# Nanobody swaps against a bacterial CENP-V/GFA domain-containing protein

The target is a bacterial CENP-V/GFA domain-containing protein.

Target sequence: MFNAECHCGNVKLAAKEPPPSLTSCDCSICNRMGALWAYYLSESVEIETSHTNFASYSWGEKSIDFHHCTNCGCVTHYTSIQENGDRLTAINARMASPADIDSIPVRRFDGAVSWKYLDDTNA

Starting nanobody, numbered sequentially along the chain: QVQLVESGGALVQPGGSLRLSCAASGFTSSNPYMRWYRQAPGKEREWVAGMSSGGSTISYEDSVKGRFTISRDDARNTVYLQMNSLKPEDTAVYYCNVIDIRPYWGQGTQVTVSS

Co-folded model of the target and the binder:
Amino acid sequence: MFNAECHCGNVKLAAKEPPPSLTSCDCSICNRMGALWAYYLSESVEIETSHTNFASYSWGEKSIDFHHCTNCGCVTHYTSIQENGDRLTAINARMASPADIDSIPVRRFDGAVSWKYLDDTNA
Amino acid sequence: QVQLVESGGALVQPGGSLRLSCAASGFTSSNPYMRWYRQAPGKEREWVAGMSSGGSTISYEDSVKGRFTISRDDARNTVYLQMNSLKPEDTAVYYCNVIDIRPYWGQGTQVTVSS
């Protein structure tokens, strides 16, 4: 079980599978957010929120909606729809306890230029 | 390009065993975390087990712990799911999968547990 929440607790996310790795993307929006993404099928993520407690932001040619808590401002997750119809939810693992993510490997993704993982596996 | 091909699905009796295989190709030298999902008729896909290259990260869904074992043969670029003590509720199409920024799926292999 993997649990994450915004700082004020209004947006809570849970997945049964622990994240096997985290993605650090260097595109302009992800870099500014400082997020570490854990990817799931959306049907595998439970989201609990007080009513109207988060909003979304879409950017560029938009296939991705970033969600944040309207009270504390934390970016909790993003959602996307894949070409094959799958819906993905990327949980921002910074919303989890540091102890829960300290041992999870971080993979770097070059979102700014090549759109590829930088698979230097010595990390 | 990435391809994932499952095999080994069969009809077995309750209490029986099967070993599923997922042959992978098109991966770079880094190998992402590989998963097994299953989908029973009329239900959503559910995660079953996952394993990283080299076996450093292994995880199981609670209902299969102690009955299913995931393993990996890096020389064959293949991930296995050993399923023991099979129950009728294990009946499903089993999929091999990688989910990072985008998902990769195999075609699935049917497991049926019935007398």

All structures and binding effects described here are computed, and only experiments could confirm them.

(1) Tyr33→Val/Ile101→Ser is expected to be a much weaker binder than the starting design, which is the current lead. In the lead, Tyr33 of CDR1 rests against the target's Pro20. Ile101 of CDR3 sits among the target's Tyr39, Phe109, Trp115 and Tyr117, with a backbone hydrogen bond to the last. The mutant has no reliable pose, but shrinking both side chains plausibly removes much of the nonpolar contact.

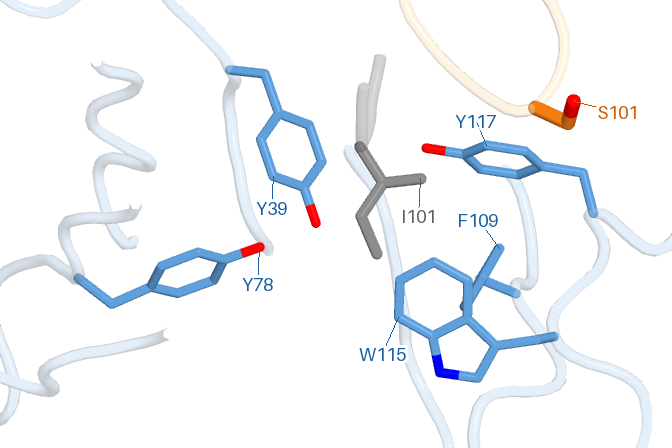
Ile101→Ser on the lead's pose, with the old side chain gray, the new one orange, and target Tyr39, Phe109, Trp115 and Tyr117 blue. Only one of the repeated predictions is pictured each time, with dashes for its possible hydrogen bonds; the text goes by what most predictions agree on, which may be fewer bonds.

(2) Pro32→Glu/Arg35→Tyr, both in CDR1, is predicted to be damaging. Pro32 has no steady contact, and glutamate only grazes the target's Arg107. Arg35 forms a salt bridge with the target's Glu17. Tyrosine still touches and hydrogen-bonds to that residue but cannot pair with its charge, which may account for the loss.

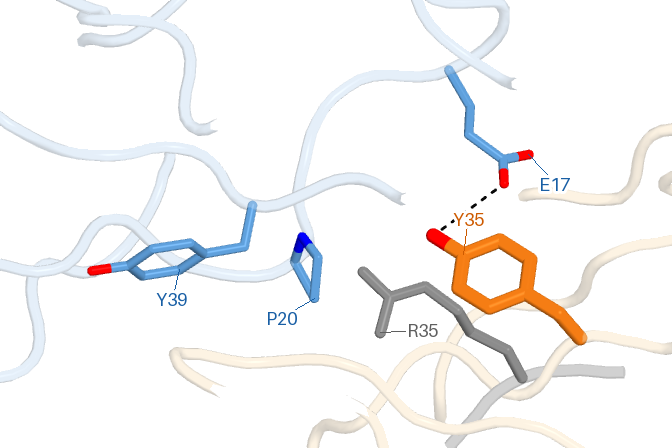
Arg35→Tyr with target Glu17, Pro20 and Tyr39.

(3) Ser59→Asp/Asp100→Ser/Arg102→Pro is expected to be a far weaker binder. In the lead, Ser59 of CDR2 makes no lasting contact and Arg102 only brushes the target, whereas Asp100 forms a salt bridge with target Arg107 and lies against Tyr117. Losing that charge or stiffening CDR3 with proline could be responsible, but the mutant's placement is too uncertain to tell.

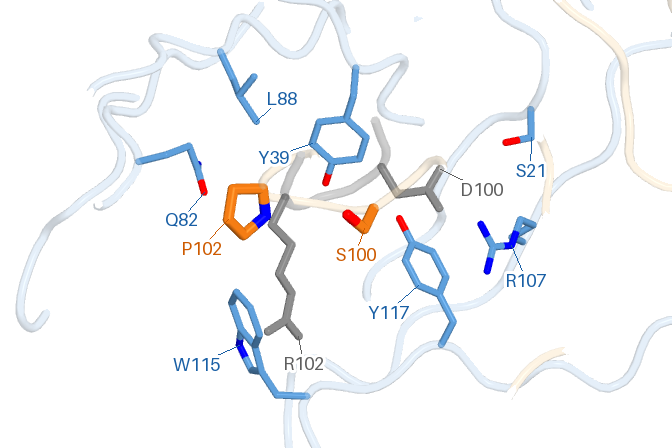
Asp100→Ser/Arg102→Pro on the lead's pose, with target Gln82, Arg107, Trp115 and Tyr117.

(4) Thr28→Asn/Arg35→Tyr/Ile101→Val is predicted to be highly damaging. The swaps replace a CDR1 threonine that hydrogen-bonds to target Asp119, remove the charge facing target Glu17, and trim a carbon from the side chain in the aromatic cluster. No dependable pose emerges, and the three effects cannot be separated.

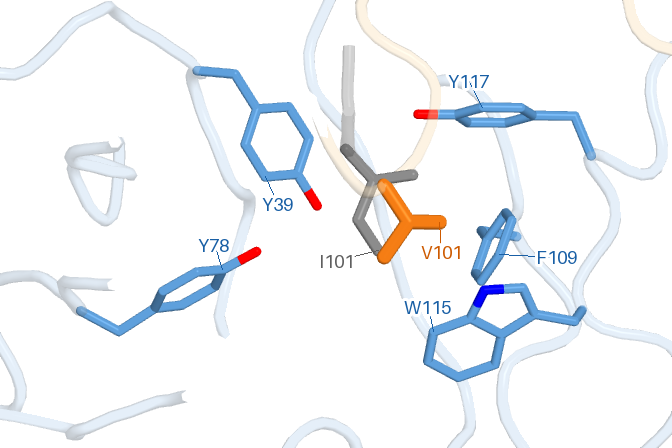
Ile101→Val with target Tyr39, Phe109, Trp115 and Tyr117.

(5) Thr28→Ser is predicted to be tolerated, with essentially no change, and the lead stays. The hydrogen bond to target Asp119 gives way to faint contact with Arg107 and Tyr117. That bond therefore seems to contribute little.

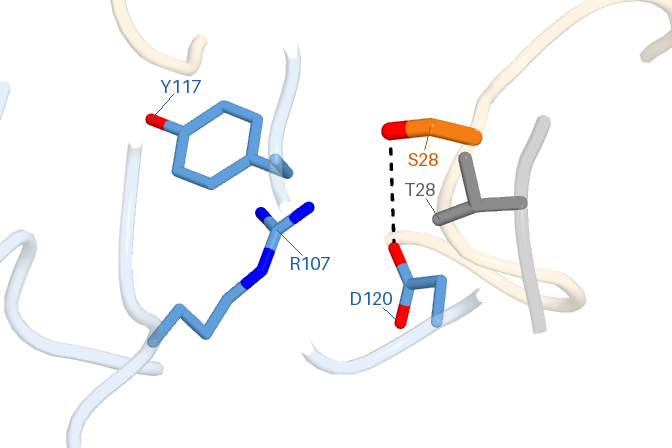
Thr28→Ser with target Arg107, Tyr117 and Asp120, the old binder laid onto the new pose.

(6) Thr28→Tyr/Asp100→Phe is expected to be a much weaker binder. Rings replace two small polar side chains, and phenylalanine cannot keep the salt bridge to target Arg107. With no trustworthy pose, crowding and lost charge both remain possible causes.

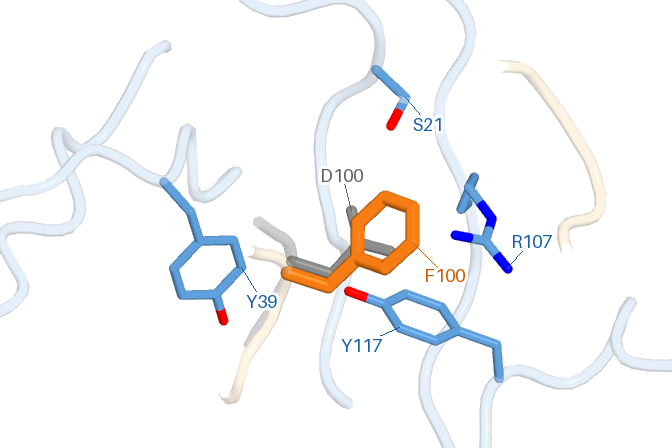
Asp100→Phe with target Tyr39, Arg107 and Tyr117.

(7) Ile99→Tyr/Asp100→Trp/Ile101→Asn is predicted to be severely damaging. In the lead, Ile99 packs against the target's Tyr39 and Leu41. The mutant enlarges that residue, removes the charge next to it and offers a polar amide to the aromatic cluster. It cannot be placed reliably, perhaps because so much of CDR3's contact surface changes at once.

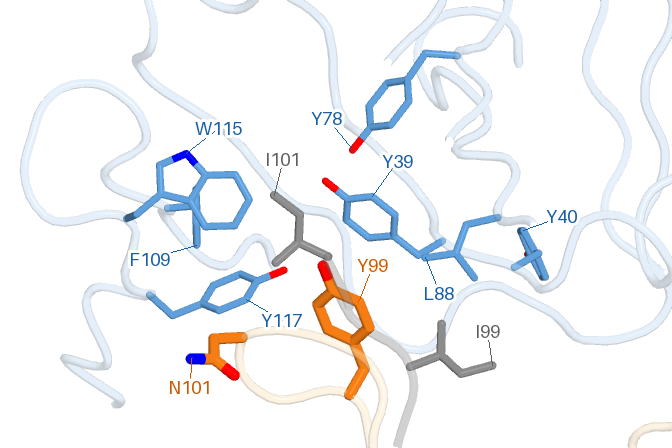
Ile99→Tyr/Ile101→Asn on the lead's pose, with target Tyr39, Tyr40, Phe109 and Trp115.

(8) Thr28→Lys/Arg35→Asn is expected to be a weaker binder. Lysine might in principle pair with target Asp119, yet it makes only glancing contact. The short, neutral asparagine hardly reaches target Glu17. Since the bond from Thr28 looks dispensable in mutant 5, the missing salt bridge is the likelier cause.

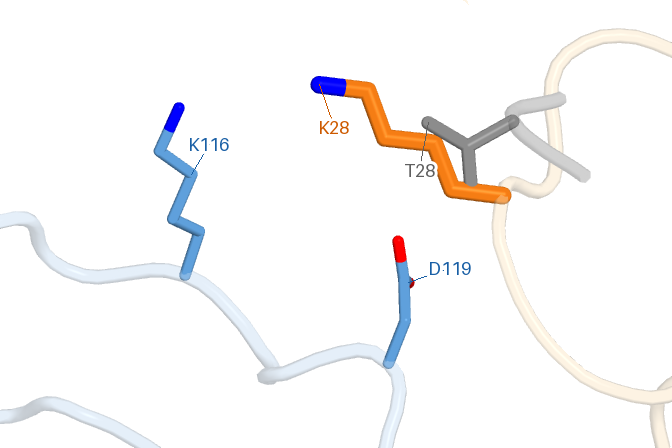
Thr28→Lys with target Lys116 and Asp119.

(9) On its own, Tyr33→Leu is predicted to be highly damaging. The lead's contact with target Pro20 is at stake, and the mutant finds no convincing pose. Aromatic rings often stack well on proline, so leucine may be nonpolar enough but poorly shaped. This swap suggests that valine at 33 could explain much of mutant 1.

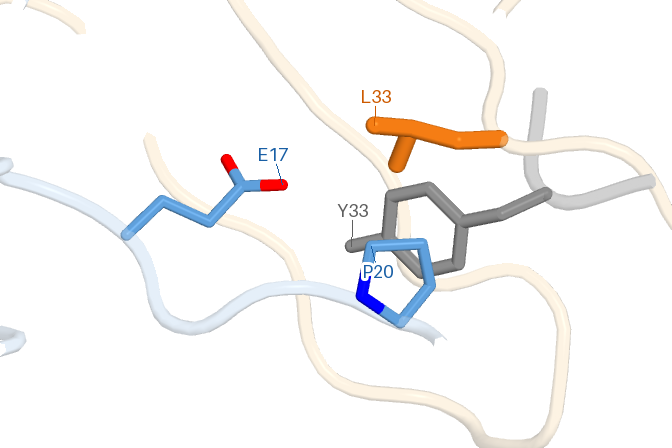
Tyr33→Leu with target Glu17 and Pro20.

(10) Pro32→Ala/Ile101→Pro is expected to be a far weaker binder, and its pose is unresolved. Pro32 has no steady target contact to lose. Proline at 101, however, offers the aromatic cluster less side chain, restricts the loop and has no backbone NH to donate, making it the more plausible culprit.

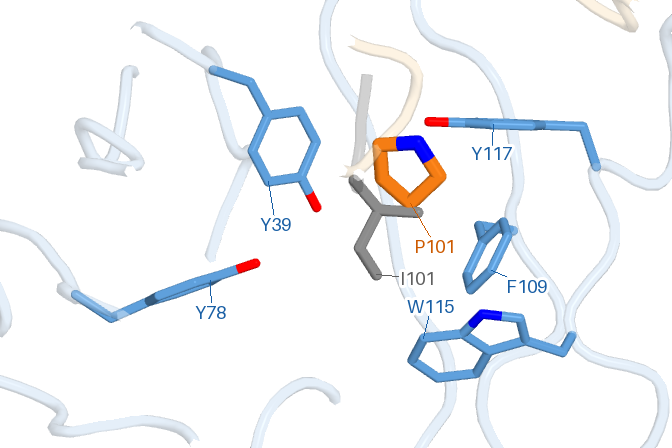
Ile101→Pro with target Tyr39, Phe109, Trp115 and Tyr117.

(11) Ser59→Asp/Ile99→Val/Ile101→Tyr is predicted to be very damaging. Valine has less reach toward target Tyr39 and Leu41, while tyrosine brings a ring and a hydroxyl to the cluster around target Phe109. Without a reliable pose or separate swaps, this says little about aromatic residues at 101.

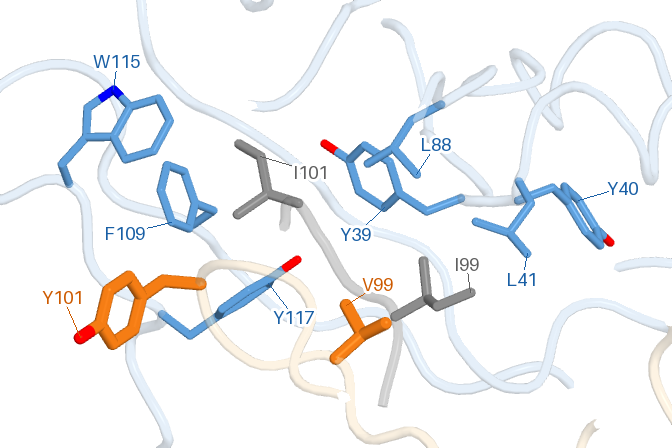
Ile99→Val/Ile101→Tyr on the lead's pose, with target Tyr39, Leu41, Phe109 and Trp115.

(12) Pro103→Ile is expected to be a stronger binder and becomes the current lead. Proline at this CDR3 position touches the target's Gln82 and Leu88. Isoleucine keeps both contacts, adds Leu41 and forms a backbone hydrogen bond to Gln82. Nearby, the binder's Ile99 trades target Leu41 for Tyr40. The gain probably comes from fuller nonpolar packing and from freeing the backbone NH that proline lacks.

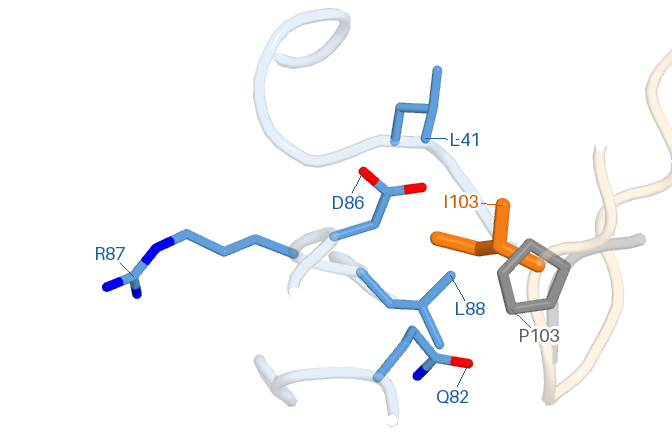
Pro103→Ile with target Leu41, Gln82 and Leu88.

(13) Ile99→Tyr/Asp100→Asn/Arg102→Ser is predicted to be strongly damaging. In the new lead, these residues contact the target's Tyr39 and Tyr40, Tyr117, and Trp115, respectively. No credible pose is found for the mutant. Tyrosine at 99 also appears in mutant 7, hinting at a poor fit, although other swaps accompany it both times.

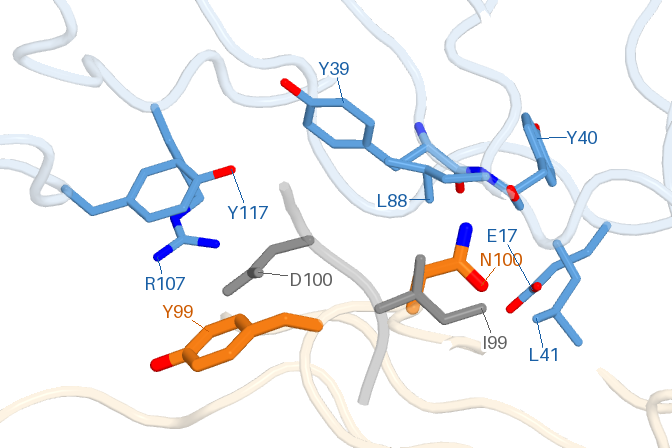
Ile99→Tyr/Asp100→Asn on the lead's pose, with target Tyr39, Tyr40, Arg107 and Tyr117.

(14) Arg35→Tyr, now alone, is expected to be a weaker binder. Arginine both lies along target Glu17 and pairs with its charge, whereas tyrosine merely skims Pro20. The binder's Tyr33 also loses a hydrogen bond to Glu17, and Ile99 regaining target Leu41 does not compensate. This is the clearest evidence for keeping arginine opposite that glutamate.

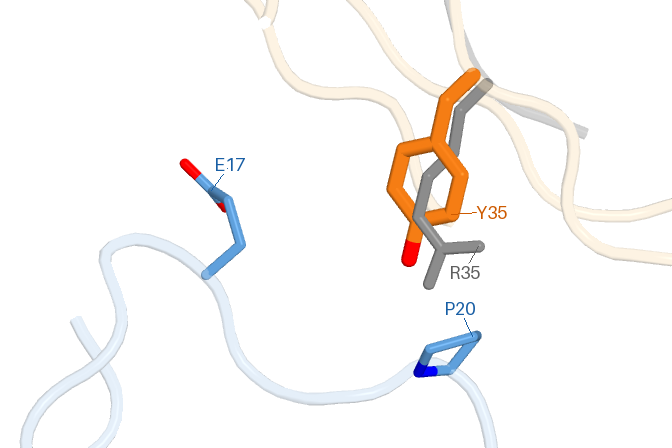
Arg35→Tyr with target Glu17 and Pro20.

(15) Ile101→Trp/Arg102→Leu is predicted to be advantageous, and both swaps pass into the current lead. Tryptophan keeps the contacts with target Tyr39, Phe109 and Trp115 but gives up the backbone hydrogen bond to Tyr117. Leucine loses arginine's contact with target Trp115 and only brushes Gln82. A broad indole may fill the aromatic cluster better, though the contacts alone show no gain and neither swap is tested separately.

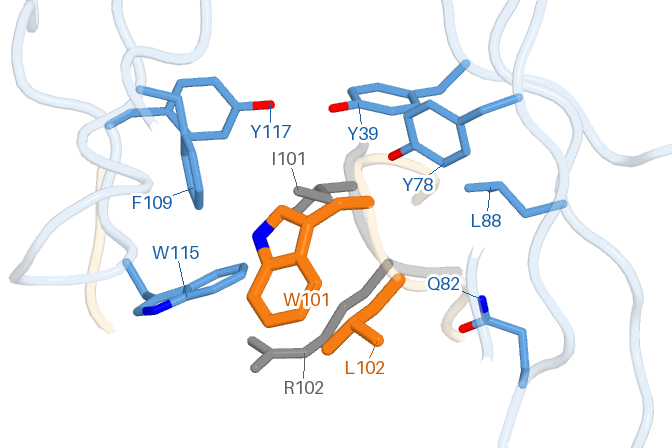
Ile101→Trp/Arg102→Leu with target Tyr39, Gln82, Phe109 and Trp115.

(16) Arg35→Trp/Leu102→Phe is expected to be a much weaker binder. The new rings do find partners, tryptophan on target Pro20 and phenylalanine on Gln82. However, the salt bridge to target Glu17 disappears, along with the binder's Tyr33 hydrogen bond to Glu17 and its Thr57 contact with Pro20. As with the other replacements of Arg35, the lost charge pair is a likely contributor.

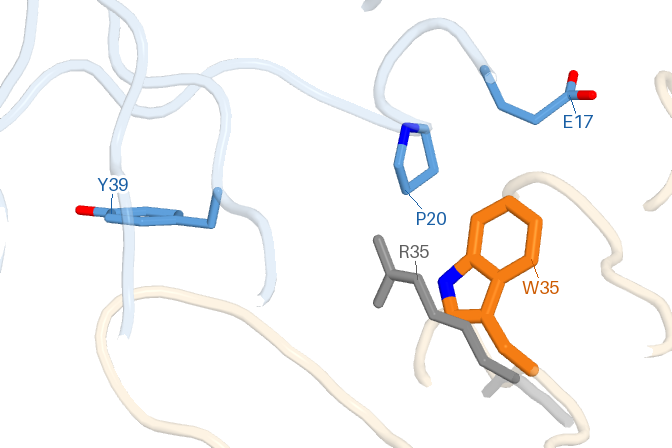
Arg35→Trp with target Glu17, Pro20 and Tyr39.

(17) Pro32→Ile/Ser52→Gly/Ile99→Met is predicted to be advantageous and takes over as the current lead. Neither position 32 nor position 52, in CDR2, holds a steady contact before or after. Methionine keeps the target's Tyr39, Tyr40 and Leu41 and extends to Leu88. New backbone hydrogen bonds link the binder's Arg45 to target Glu43 and its Trp101 to target Gln82, while Tyr33 loses its bond to target Glu17. A long, flexible side chain may suit this patch, but the other two swaps could also help by reshaping their loops.

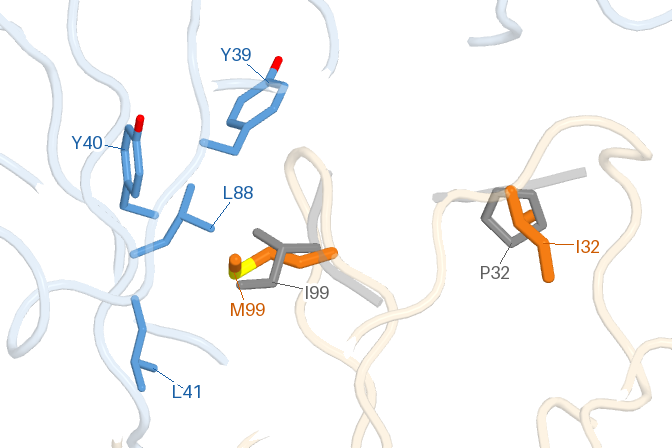
Pro32→Ile/Ile99→Met with target Tyr39, Tyr40, Leu41 and Leu88.

(18) Asp100→Tyr is expected to be a weaker binder. Both side chains lie against target Tyr39 and Tyr117, so the ring gains no new partner, and the backbone hydrogen bond between the binder's Arg45 and target Glu43 is lost. Aspartate has no steady salt bridge in this lead, so its advantage may lie in compactness or in looser attraction to target Arg107.

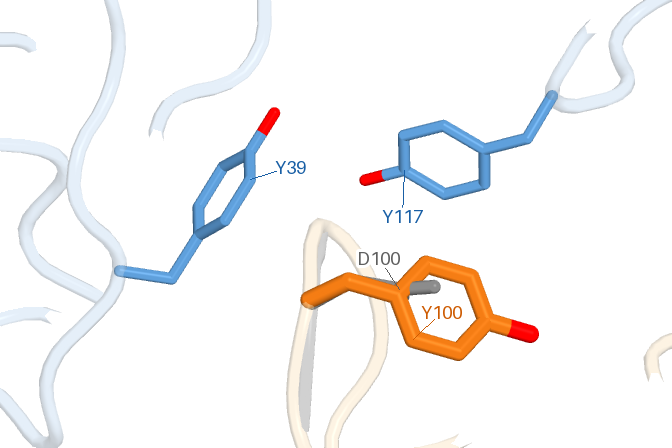
Asp100→Tyr with target Tyr39 and Tyr117.

(19) Met99→Trp/Ile103→Leu is predicted to be highly damaging. Tryptophan retains only Tyr39 of methionine's target partners. Leucine keeps the backbone hydrogen bond to target Gln82 but packs against Leu41 instead of Gln82 and Leu88. The whole binder shifts, losing the backbone bonds made by Arg45 and Trp101 and the contact between Asp100 and target Tyr39. A rigid ring at 99 may be too bulky, consistent with the tyrosine mutants, though leucine's share is unknown.

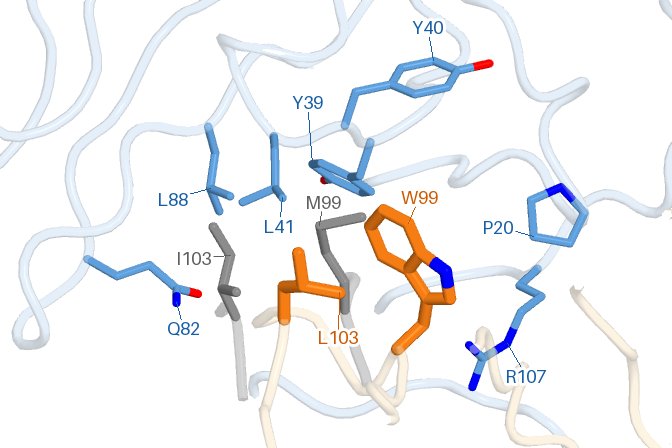
Met99→Trp/Ile103→Leu with target Tyr39, Tyr40, Leu41, Gln82 and Leu88.

The best design overall is mutant 17, which carries Pro32→Ile/Ser52→Gly/Ile99→Met/Ile101→Trp/Arg102→Leu/Pro103→Ile. It is expected to be a far stronger binder than the starting nanobody, and its interface is predicted with confidence.

Final sequence: QVQLVESGGALVQPGGSLRLSCAASGFTSSNIYMRWYRQAPGKEREWVAGMGSGGSTISYEDSVKGRFTISRDDARNTVYLQMNSLKPEDTAVYYCNVMDWLIYWGQGTQVTVSS

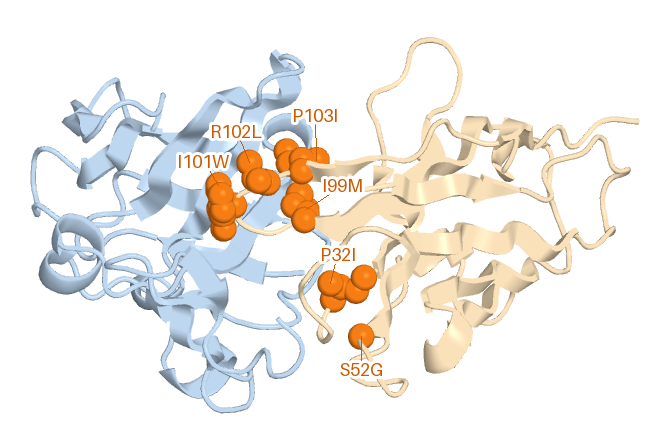
The final complex, with the target pale blue, the binder pale orange and side chains that differ from the start as orange spheres.

Against this target, the predictions favor a largely nonpolar CDR3. Its flexible Met99 spans the target's Tyr39, Tyr40, Leu41 and Leu88, and its large Trp101 meets Tyr39, Phe109 and Trp115. Ile103 packs against target Leu88 and has a backbone able to bond with Gln82; it is the only gain traced to a single swap. Between Met99 and Trp101, the compact Asp100 is preferred to tyrosine.

Outside CDR3, the predictions favor the ring of Tyr33 on target Pro20 and the positive charge of Arg35 opposite Glu17. The framework adds contacts that no swap tests: Arg45 pairs with target Glu43 and Asp86, Trp47 covers Lys16 to Pro18, and Trp105 meets Leu41 and Asp86. The changes to avoid are an aliphatic residue at binder position 33, a neutral one at 35 and a ring at 100. On the less certain evidence of combined swaps, so are bulky rings at 99 and small or polar residues at 101.